# Changing a nanobody against Geomicrobium MutT

The target is the Mutator MutT protein from an unclassified Geomicrobium.

Target sequence: MKTRQMAVALINNQQGEYLFLKKRNDHDFLAGFYVPIGGHIRPEELINVKQACLREVYEETGLEQKDLHNVQYKYLLVRYVDDEIRLQYVFTMSTLGTPTSSEEGDLYWLTSEQLLTRRVTPPIKAMVEHFERDGKETNDMFVGTLGTGGWMQWSTLIDC

Starting nanobody, numbered sequentially along the chain: EVQLQESGGGLVQAGGSLRLSCAASGSTFSSRNSGWYRQAPGKQREVVAVIFIGGQTDYVDSVKGRFTISRDNAKNTVYLQMNSLKPEDTAVYYCNVFDDDISSKSEWGKGTLVTVSS

Here is the predicted structure of the unmutated complex.
Amino acid sequence: MKTRQMAVALINNQQGEYLFLKKRNDHDFLAGFYVPIGGHIRPEELINVKQACLREVYEETGLEQKDLHNVQYKYLLVRYVDDEIRLQYVFTMSTLGTPTSSEEGDLYWLTSEQLLTRRVTPPIKAMVEHFERDGKETNDMFVGTLGTGGWMQWSTLIDC
Amino acid sequence: EVQLQESGGGLVQAGGSLRLSCAASGSTFSSRNSGWYRQAPGKQREVVAVIFIGGQTDYVDSVKGRFTISRDNAKNTVYLQMNSLKPEDTAVYYCNVFDDDISSKSEWGKGTLVTVSS
């Protein structure tokens, strides 16, 4: 059994919009989708996944750690796909900085309402909905799993 | 490993219909997201329709109301029903499977040509 580990950043501006990257249509994966900032966690980064997340933020947006506020480990998304366990470590944060697009794709500030209508995968839509409804009201961390029928199921990590 | 085989393309007059099929081996569509993409001559490949694990669907605006993506898990096959075809729908159509994480690889079929004549 293999594992695949990703760091994900949910970045808000002062208006509460989310920073998303639109993947190019000719991209090998998620072509034409809007995705949050993030990428693969290197093996040596597993001891500090927050630093992996901040590295991806810098690489994809140019935002440095000094531009980011309230960095909080908020979600762990867990899926089982074809004998592989896939983990997405999600950090929420805010910024007053101005991000710069990379060769990965163009950057957009999107409201939660816009995200629900854009081409975004259902687990990410569900996570943003959960954050808007429940997640930002607490310091709790949550685990999201993909249940039968493709619905996200949430549980609270108590005592972490 | 996933292998994908498209079929059902061909020449059709404007206003006509075609049904594309994509059969998979080495994995099941019930455990993966899947979609149809198309590439017209001289243009970039674009998404046409996707169907997620939970059955939710999404379409590019230009095909809404005319195209329907569906999945038959018993036959391990994904379909694209294309109605009211227009010359601008002419393209090579590809099926794929993909996952929800931000850097998953997609597995692609070899494509099937659809030509819509006026």
């Amino acid at each position: 059994m293999k594992t695949r580990q990703m760091a994900v950043a949910l970045i808000n501006n002062q208006q509460g919009e989310y920073l998303f990257l639109k993947k190019r249509n000719d991209h090998d994966f998620l072509a034409g989708f809007y995705v949050p900032i993030g990428g693969h966690i290197r093996p040596e980064e597993l001891i500090n996944v927050k630093q992996a997340c901040l590295r991806e933020v810098y690489e994809e947006t140019g935002l440095e750690q000094k531009d980011l506020h309230n960095v909080q480990y908020k979600y762990l998304l867990v899926r089982y796909v074809d004998d592989e366990i896939r983990l997405q470590y999600v950090f929420t944060m805010s910024t007053l900085g101005t991000p710069t697009s990379s060769e990965e794709g163009d950057l957009y500030w999107l409201t939660s309402e816009q995200l629900l209508t854009r081409r975004v995968t259902p687990p990410i839509k569900a996570m943003v909905e959960h954050f808007e409804r429940d997640g930002k009201e607490t310091n709790d961390m949550f685990v999201g799993t993909l249940g039968t029928g493709g619905w996200m199921q949430w549980s609270t990590l108590i005592d972490c | 490993e996933v292998q994908l085989q498209e079929s059902g393309g061909g020449l059709v007059q404007a206003g006509g219909s075609l049904r594309l099929s994509c059969a998979a081996s080495g994995s099941t569509f019930s455990s993966r997201n899947s979609g149809w993409y198309r590439q017209a001559p001289g243009k970039q490949r674009e998404v046409v329709a996707v169907i997620f694990i939970g059955g939710q669907t999404d379409y590019v605006d230009s095909v809404k109301g005319r195209f329907t993506i569906s999945r038959d898990n018993a036959k391990n096959t994904v379909y694209l029903q294309m109605n009211s075809l227009k010359p601008e729908d002419t393209a090579v159509y590809y099926c794929n499977v993909f996952d929800d994480d931000i850097s998953s690889k997609s597995e692609w079929g070899k494509g099937t040509l659809v030509t819509v004549s006026s």

All structures and binding outcomes here come from computational prediction rather than measurement.

## Candidate 1: V50F and S103L

Together, V50F and S103L are predicted to be harmless but bring no gain. In the binder's CDR2 loop, Phe50 keeps valine's contact with target Phe33 and also reaches Arg119. In CDR3, Leu103 leaves target Phe29 for Met6, Gly39 and His40, and its backbone hydrogen-bonds to Arg4. Losses elsewhere, including binder Ser106's hydrogen bond to target Asp28, may offset these additions. The starting design remains the baseline.

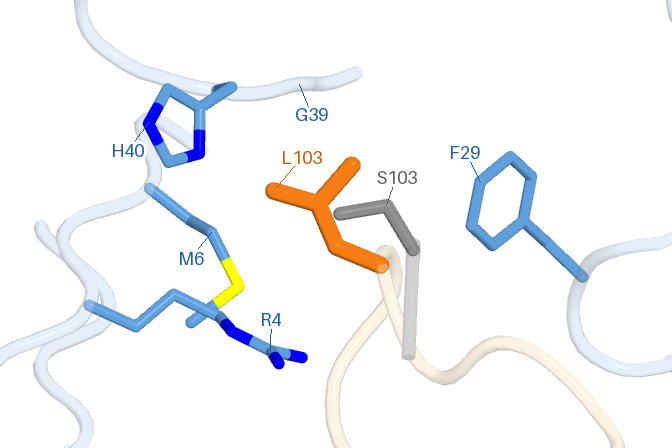
S103L is shown with the old side chain gray, the new one orange, and target Arg4, Met6, Phe29, Gly39 and His40 blue. Here and below, any dashes link polar atoms that lie close in one sampled model; a bond that most other predictions lack is treated as absent in the text.

## Candidate 2: S27I and F52S

With S27I and F52S, the modelled interaction gets much weaker. In the baseline, binder Ser27 hydrogen-bonds to target Asp82, while binder Phe52 rests against target Phe33, Thr121 and Pro122. Isoleucine lacks the hydroxyl and serine lacks the ring, so either change could be costly. The candidate cannot be placed reliably, leaving its contacts unknown.

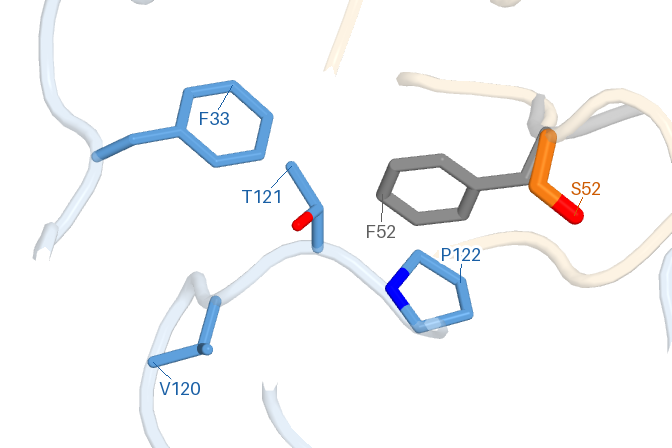
F52S is overlaid on the baseline's pose, beside target Phe33, Val120, Thr121 and Pro122.

## Candidate 3: F52R and S103K

The pairing of F52R with S103K is predicted to be very harmful. Positive charges replace the binder's ring beside target Phe33 and its serine beside target Phe29. Burying charge against nonpolar surfaces is generally unfavorable, but without a dependable model of this complex, that explanation is tentative.

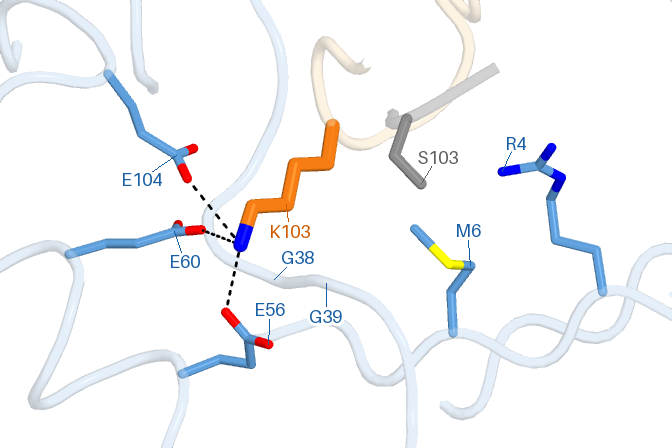
S103K appears with target residues including Arg4, Met6, Glu56, Glu60 and Glu104.

## Candidate 4: F52W, G54F and D99V

Combining F52W, G54F and D99V makes the modelled interaction far weaker. Valine cannot keep binder Asp99's salt bridge to target Arg86. The other changes add bulk to CDR2, where Gly54 only grazes target Gly149 and Gly150 in the baseline. Lost charge pairing and crowding are both plausible, and no trustworthy binding geometry emerges to distinguish them.

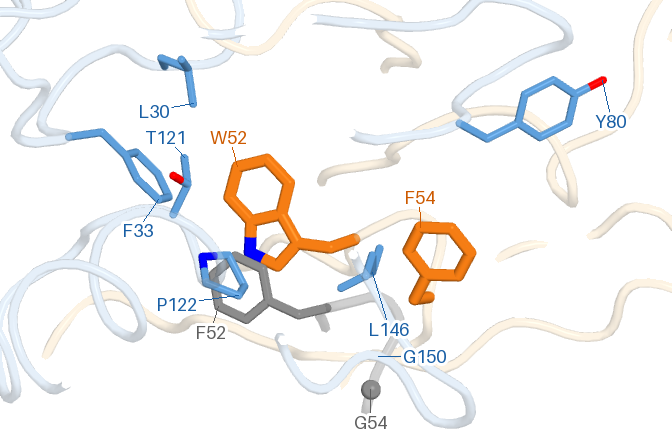
F52W and G54F are drawn with target Phe33, Thr121, Pro122, Leu146 and Gly150.

## Candidate 5: D58Y and Y59W

D58Y and Y59W are predicted to be harmful. Binder Tyr58 still lies against target Arg119, but aspartate's salt bridge is gone, and Trp59 finds no consistent partner. In the binder's framework, Val47 loses target Arg119, and Tyr37 shifts from target Ala31 to Phe29. Aromatic packing may be a poor substitute for charge pairing here.

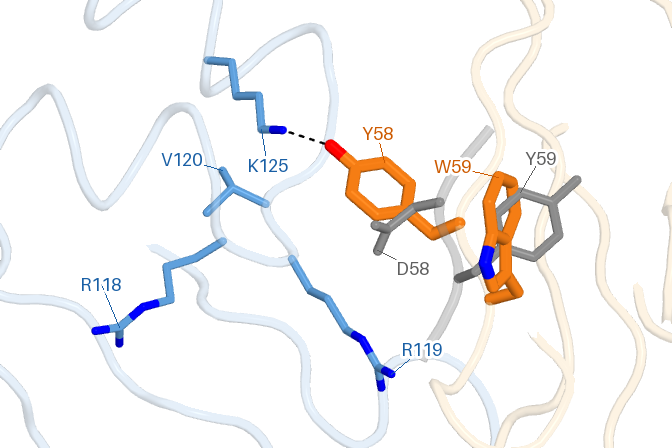
D58Y and Y59W appear alongside target Arg118, Arg119, Val120 and Lys125.

## Candidate 6: F52L, D100N and I102L

The modelled interaction gets much weaker with F52L, D100N and I102L. All three alter residues that touch the target in the baseline: Phe52 at target Phe33, Asp100 at Thr121 and Pro123, and Ile102 at Met6, Val35, Pro36 and Gly38. Leucine preserves nonpolar character but not shape, which may matter. The candidate's placement is too uncertain for contacts to explain the result.

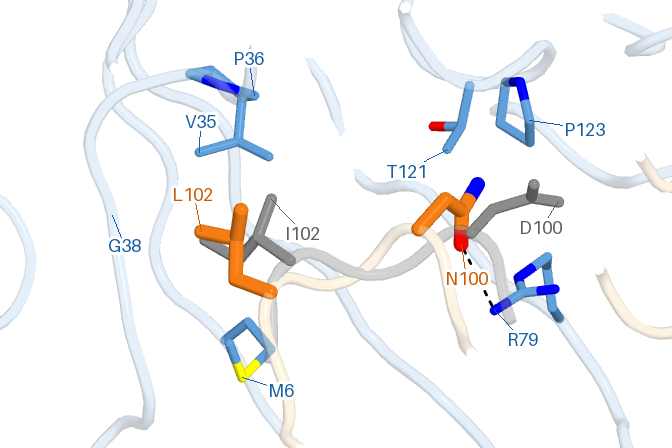
I102L and D100N are shown among target Met6, Val35, Pro36, Gly38, Thr121 and Pro123.

## Candidate 7: R32K, D101A and I102N

As a group, R32K, D101A and I102N are predicted to be harmful. Binder Lys32 preserves the salt bridge to target Asp82 but sits near the like-charged Arg86. Binder Ala101 gives up salt bridges to target Arg79 and Arg86. Binder Asn102 hydrogen-bonds to the target backbone at Pro36 and Gly38, yet loses most of isoleucine's packing. The new bonds apparently do not repay these losses.

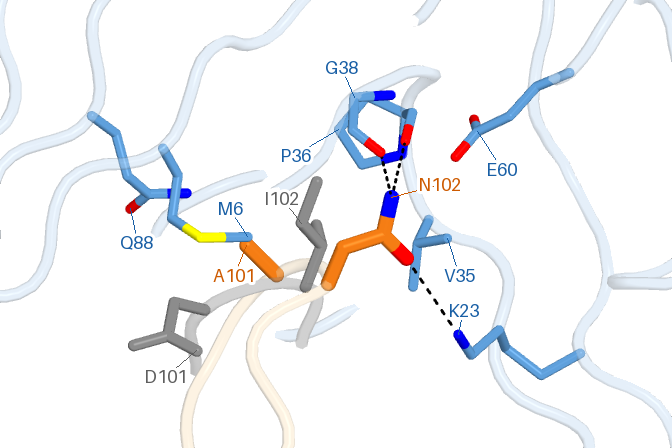
I102N and D101A are drawn with target Met6, Val35, Pro36, Gly38 and Gln88.

## Candidate 8: I53F, D100N and S103D

With I53F, D100N and S103D, the modelled interaction gets stronger, and this candidate becomes the baseline. Where binder Ile53 only brushes the target, the larger Phe53 lies against Leu146, Thr148 and Gly150. Binder Asn100 keeps target Pro123 but loses Thr121, and Asp103 moves from target Phe29 to His40. Binder Phe98 and Ser104 take over the contact with Phe29. Fuller surface coverage may explain the gain, though no single change can be credited.

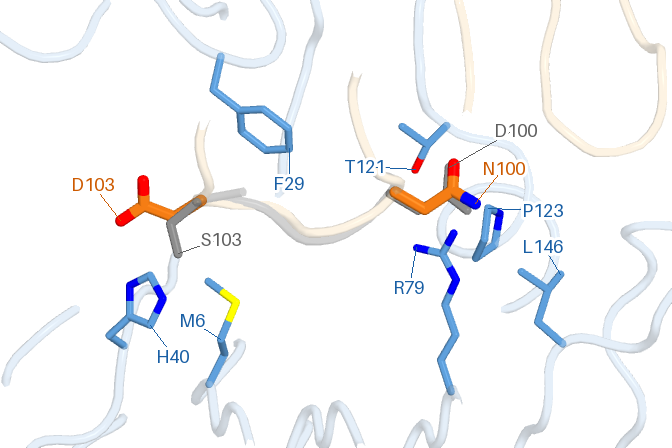
D100N and S103D appear with target Phe29, His40, Arg79, Thr121 and Pro123.

## Candidate 9: G54M and N100S

Adding G54M and N100S is predicted to be harmful. Despite its length, binder Met54 only skims target Trp151, while Ser100 trades target Pro123 for Thr121. Binder Phe53 loses target Gly150, and binder Ser106 and Trp108 lose hydrogen bonds to target Asp28. The changes may disturb the seating of both loops.

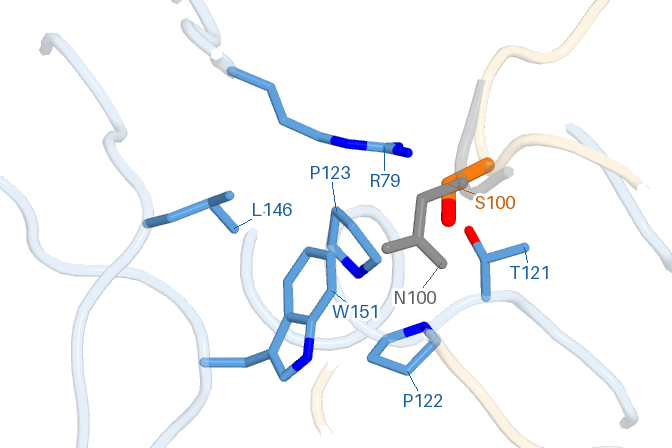
N100S is shown near target Arg79, Thr121, Pro122 and Pro123.

## Candidate 10: S31R

S31R alone is predicted to be helpful, and it joins the baseline. In CDR1, Ser31 uses its backbone to hydrogen-bond to target Arg79, whereas Arg31 bonds to the backbone of target Leu146. Binder Gln56 and Asp58 also gain packing against target Pro122 and Arg119, respectively. The benefit belongs to this one change, perhaps because arginine's long side chain reaches backbone oxygens that serine cannot.

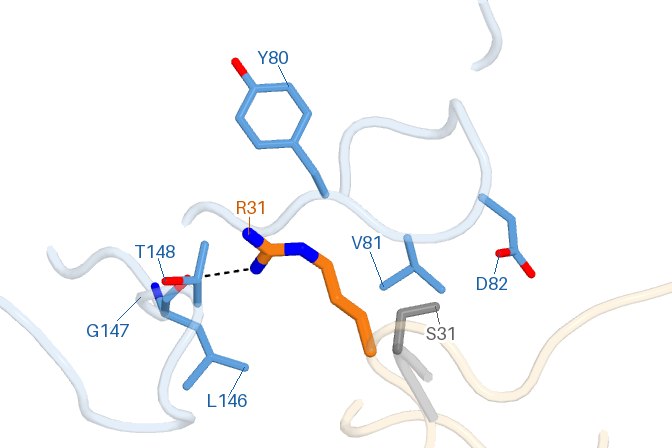
S31R is drawn beside target Tyr80, Val81, Asp82, Leu146, Gly147 and Thr148.

## Candidate 11: D101E and I102W

The modelled interaction gets stronger with D101E and I102W, and both are carried forward. Binder Glu101 keeps the salt bridges to target Arg79 and Arg86 and now packs against them and Gln88, although a bridge to Arg4 and contact with Phe29 disappear.

Binder Trp102 retains target Met6, Pro36 and Gly38, adds Val8, Leu30, Val35 and Ile124, and hydrogen-bonds to the Gly38 backbone. Tryptophan's broad ring and NH group plausibly suit a nonpolar pocket with an available backbone oxygen, but its contribution cannot be separated from glutamate's.

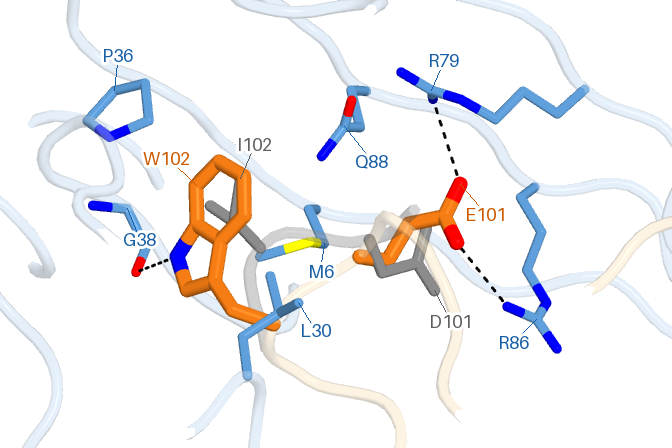
I102W and D101E are shown among target Met6, Leu30, Pro36, Gly38, Arg79, Arg86 and Gln88.

## Candidate 12: R31I, F52Y and G54S

R31I, F52Y and G54S together are predicted to be very harmful. In the current baseline, binder Arg31 hydrogen-bonds to the backbone of target Tyr80 and leans on Val81; Ile31 instead touches Asp82. Binder Tyr52 keeps target Thr121 and Pro122 but loses Phe33, and binder Tyr37 leaves target Ala31. Closer contact between Ser54 and target Gly150 seems insufficient to compensate.

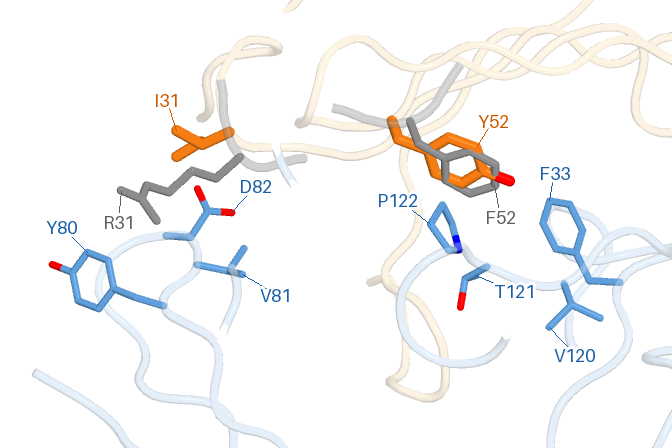
F52Y and R31I appear with target Phe33, Tyr80, Val81, Asp82, Thr121 and Pro122.

## Candidate 13: R31Y and D103S

R31Y and D103S leave the modelled interaction far weaker. Binder Tyr31 exchanges arginine's contacts for a hydrogen bond from its own backbone to target Arg79. In the baseline, binder Asp103 nestles against target Arg4, Met6 and His40, hydrogen-bonding to His40 and, through its backbone, to Arg4. Ser103 makes only glancing contact with Arg4 and Phe29. Losses at either position could contribute.

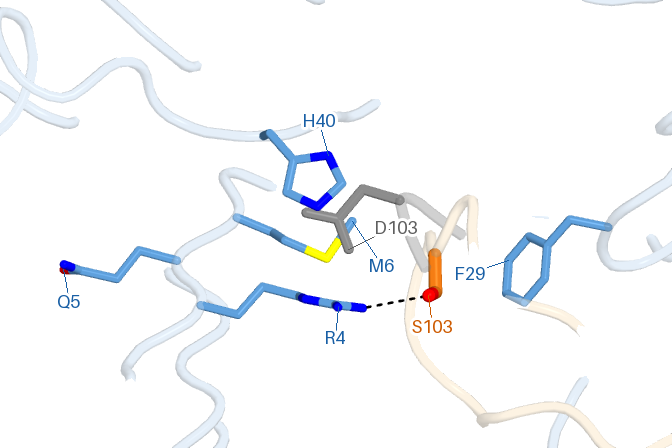
D103S is drawn with target Arg4, Gln5, Met6, Phe29 and His40.

## Candidate 14: N100S, D103S and S104N

The CDR3 changes N100S, D103S and S104N are predicted to be strongly harmful. Ser100 loses asparagine's packing against target Arg79 and Pro123, and Ser103 again forfeits the hydrogen bonds to target Arg4 and His40. Asn104, like the serine it replaces, hardly engages the target. The recurrence of D103S casts suspicion on it without isolating its effect.

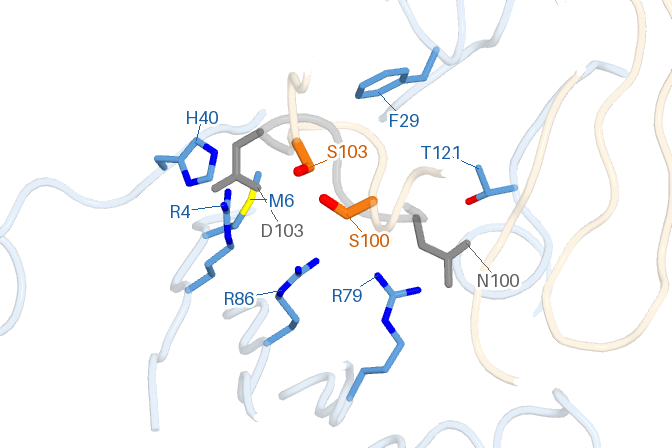
D103S and N100S are shown with target Arg4, Met6, Phe29, His40, Arg79 and Arg86.

## Candidate 15: D103I

With D103I alone, the modelled interaction gets much weaker. Binder Ile103 loses aspartate's contacts with target Arg4, Met6 and His40 and merely brushes Phe29 and Arg86. Farther away, binder Arg31 loses target Val81, and binder Tyr37 switches from target Ala31 to Phe29. Isoleucine's side chain cannot hydrogen-bond to histidine or complement a nearby arginine's charge. Shape may matter too, since leucine does reach this patch in candidate 1, in a different sequence background.

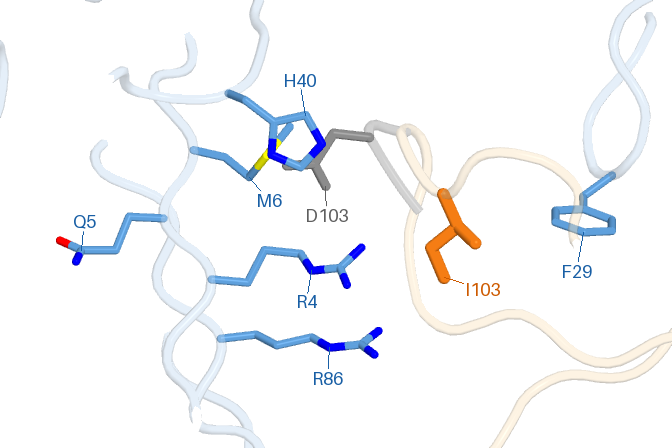
D103I appears beside target Arg4, Gln5, Met6, Phe29, His40 and Arg86.

## What this target wants from a binder

The best design is candidate 11, which carries S31R, I53F, D100N, D101E, I102W and S103D. Its modelled interaction is much stronger than the starting design's, and its interface is predicted with confidence.

Final sequence: EVQLQESGGGLVQAGGSLRLSCAASGSTFSRRNSGWYRQAPGKQREVVAVIFFGGQTDYVDSVKGRFTISRDNAKNTVYLQMNSLKPEDTAVYYCNVFDNEWDSKSEWGKGTLVTVSS

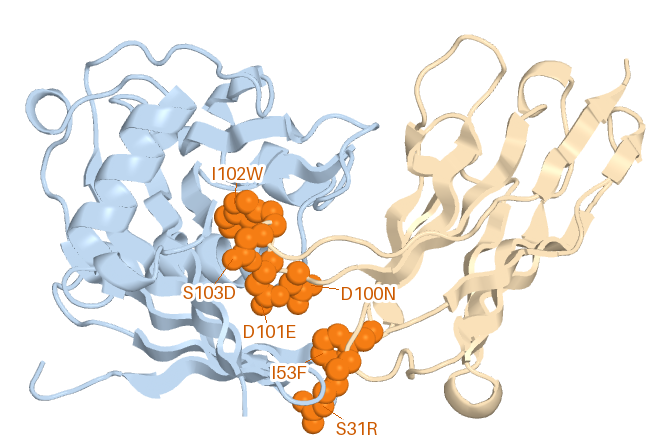
The whole final complex shows the target in pale blue and the binder in pale orange, with side chains that differ from the start as orange spheres.

The predictions favor a CDR3 with a large aromatic residue flanked by acidic ones. Binder Trp102 occupies the nonpolar pocket around target Met6, Val8 and Val35. Binder Asp99 and Glu101 pair with target Arg86, Glu101 also pairs with Arg79, and Asn100 rests against Arg79 and Pro123. Binder Asp103, beside target Arg4 and His40, is favored over isoleucine in a direct comparison.

Outside CDR3, the predictions favor a long hydrogen-bond donor, arginine, at binder position 31. They also favor phenylalanines at 52 and 53, against target Phe33 and Leu146 respectively, and an acid at 58 facing target Arg119, although this evidence comes from combined changes.

They disfavor giving up those salt bridges, or placing serine at binder position 100 or 103. Every candidate that replaces binder Phe52 or Gly54 is predicted to fare worse, though always with other changes present. So is every candidate that breaks binder Tyr37's hydrogen bond to the backbone of target Ala31, which suggests that loop changes should leave this framework contact intact.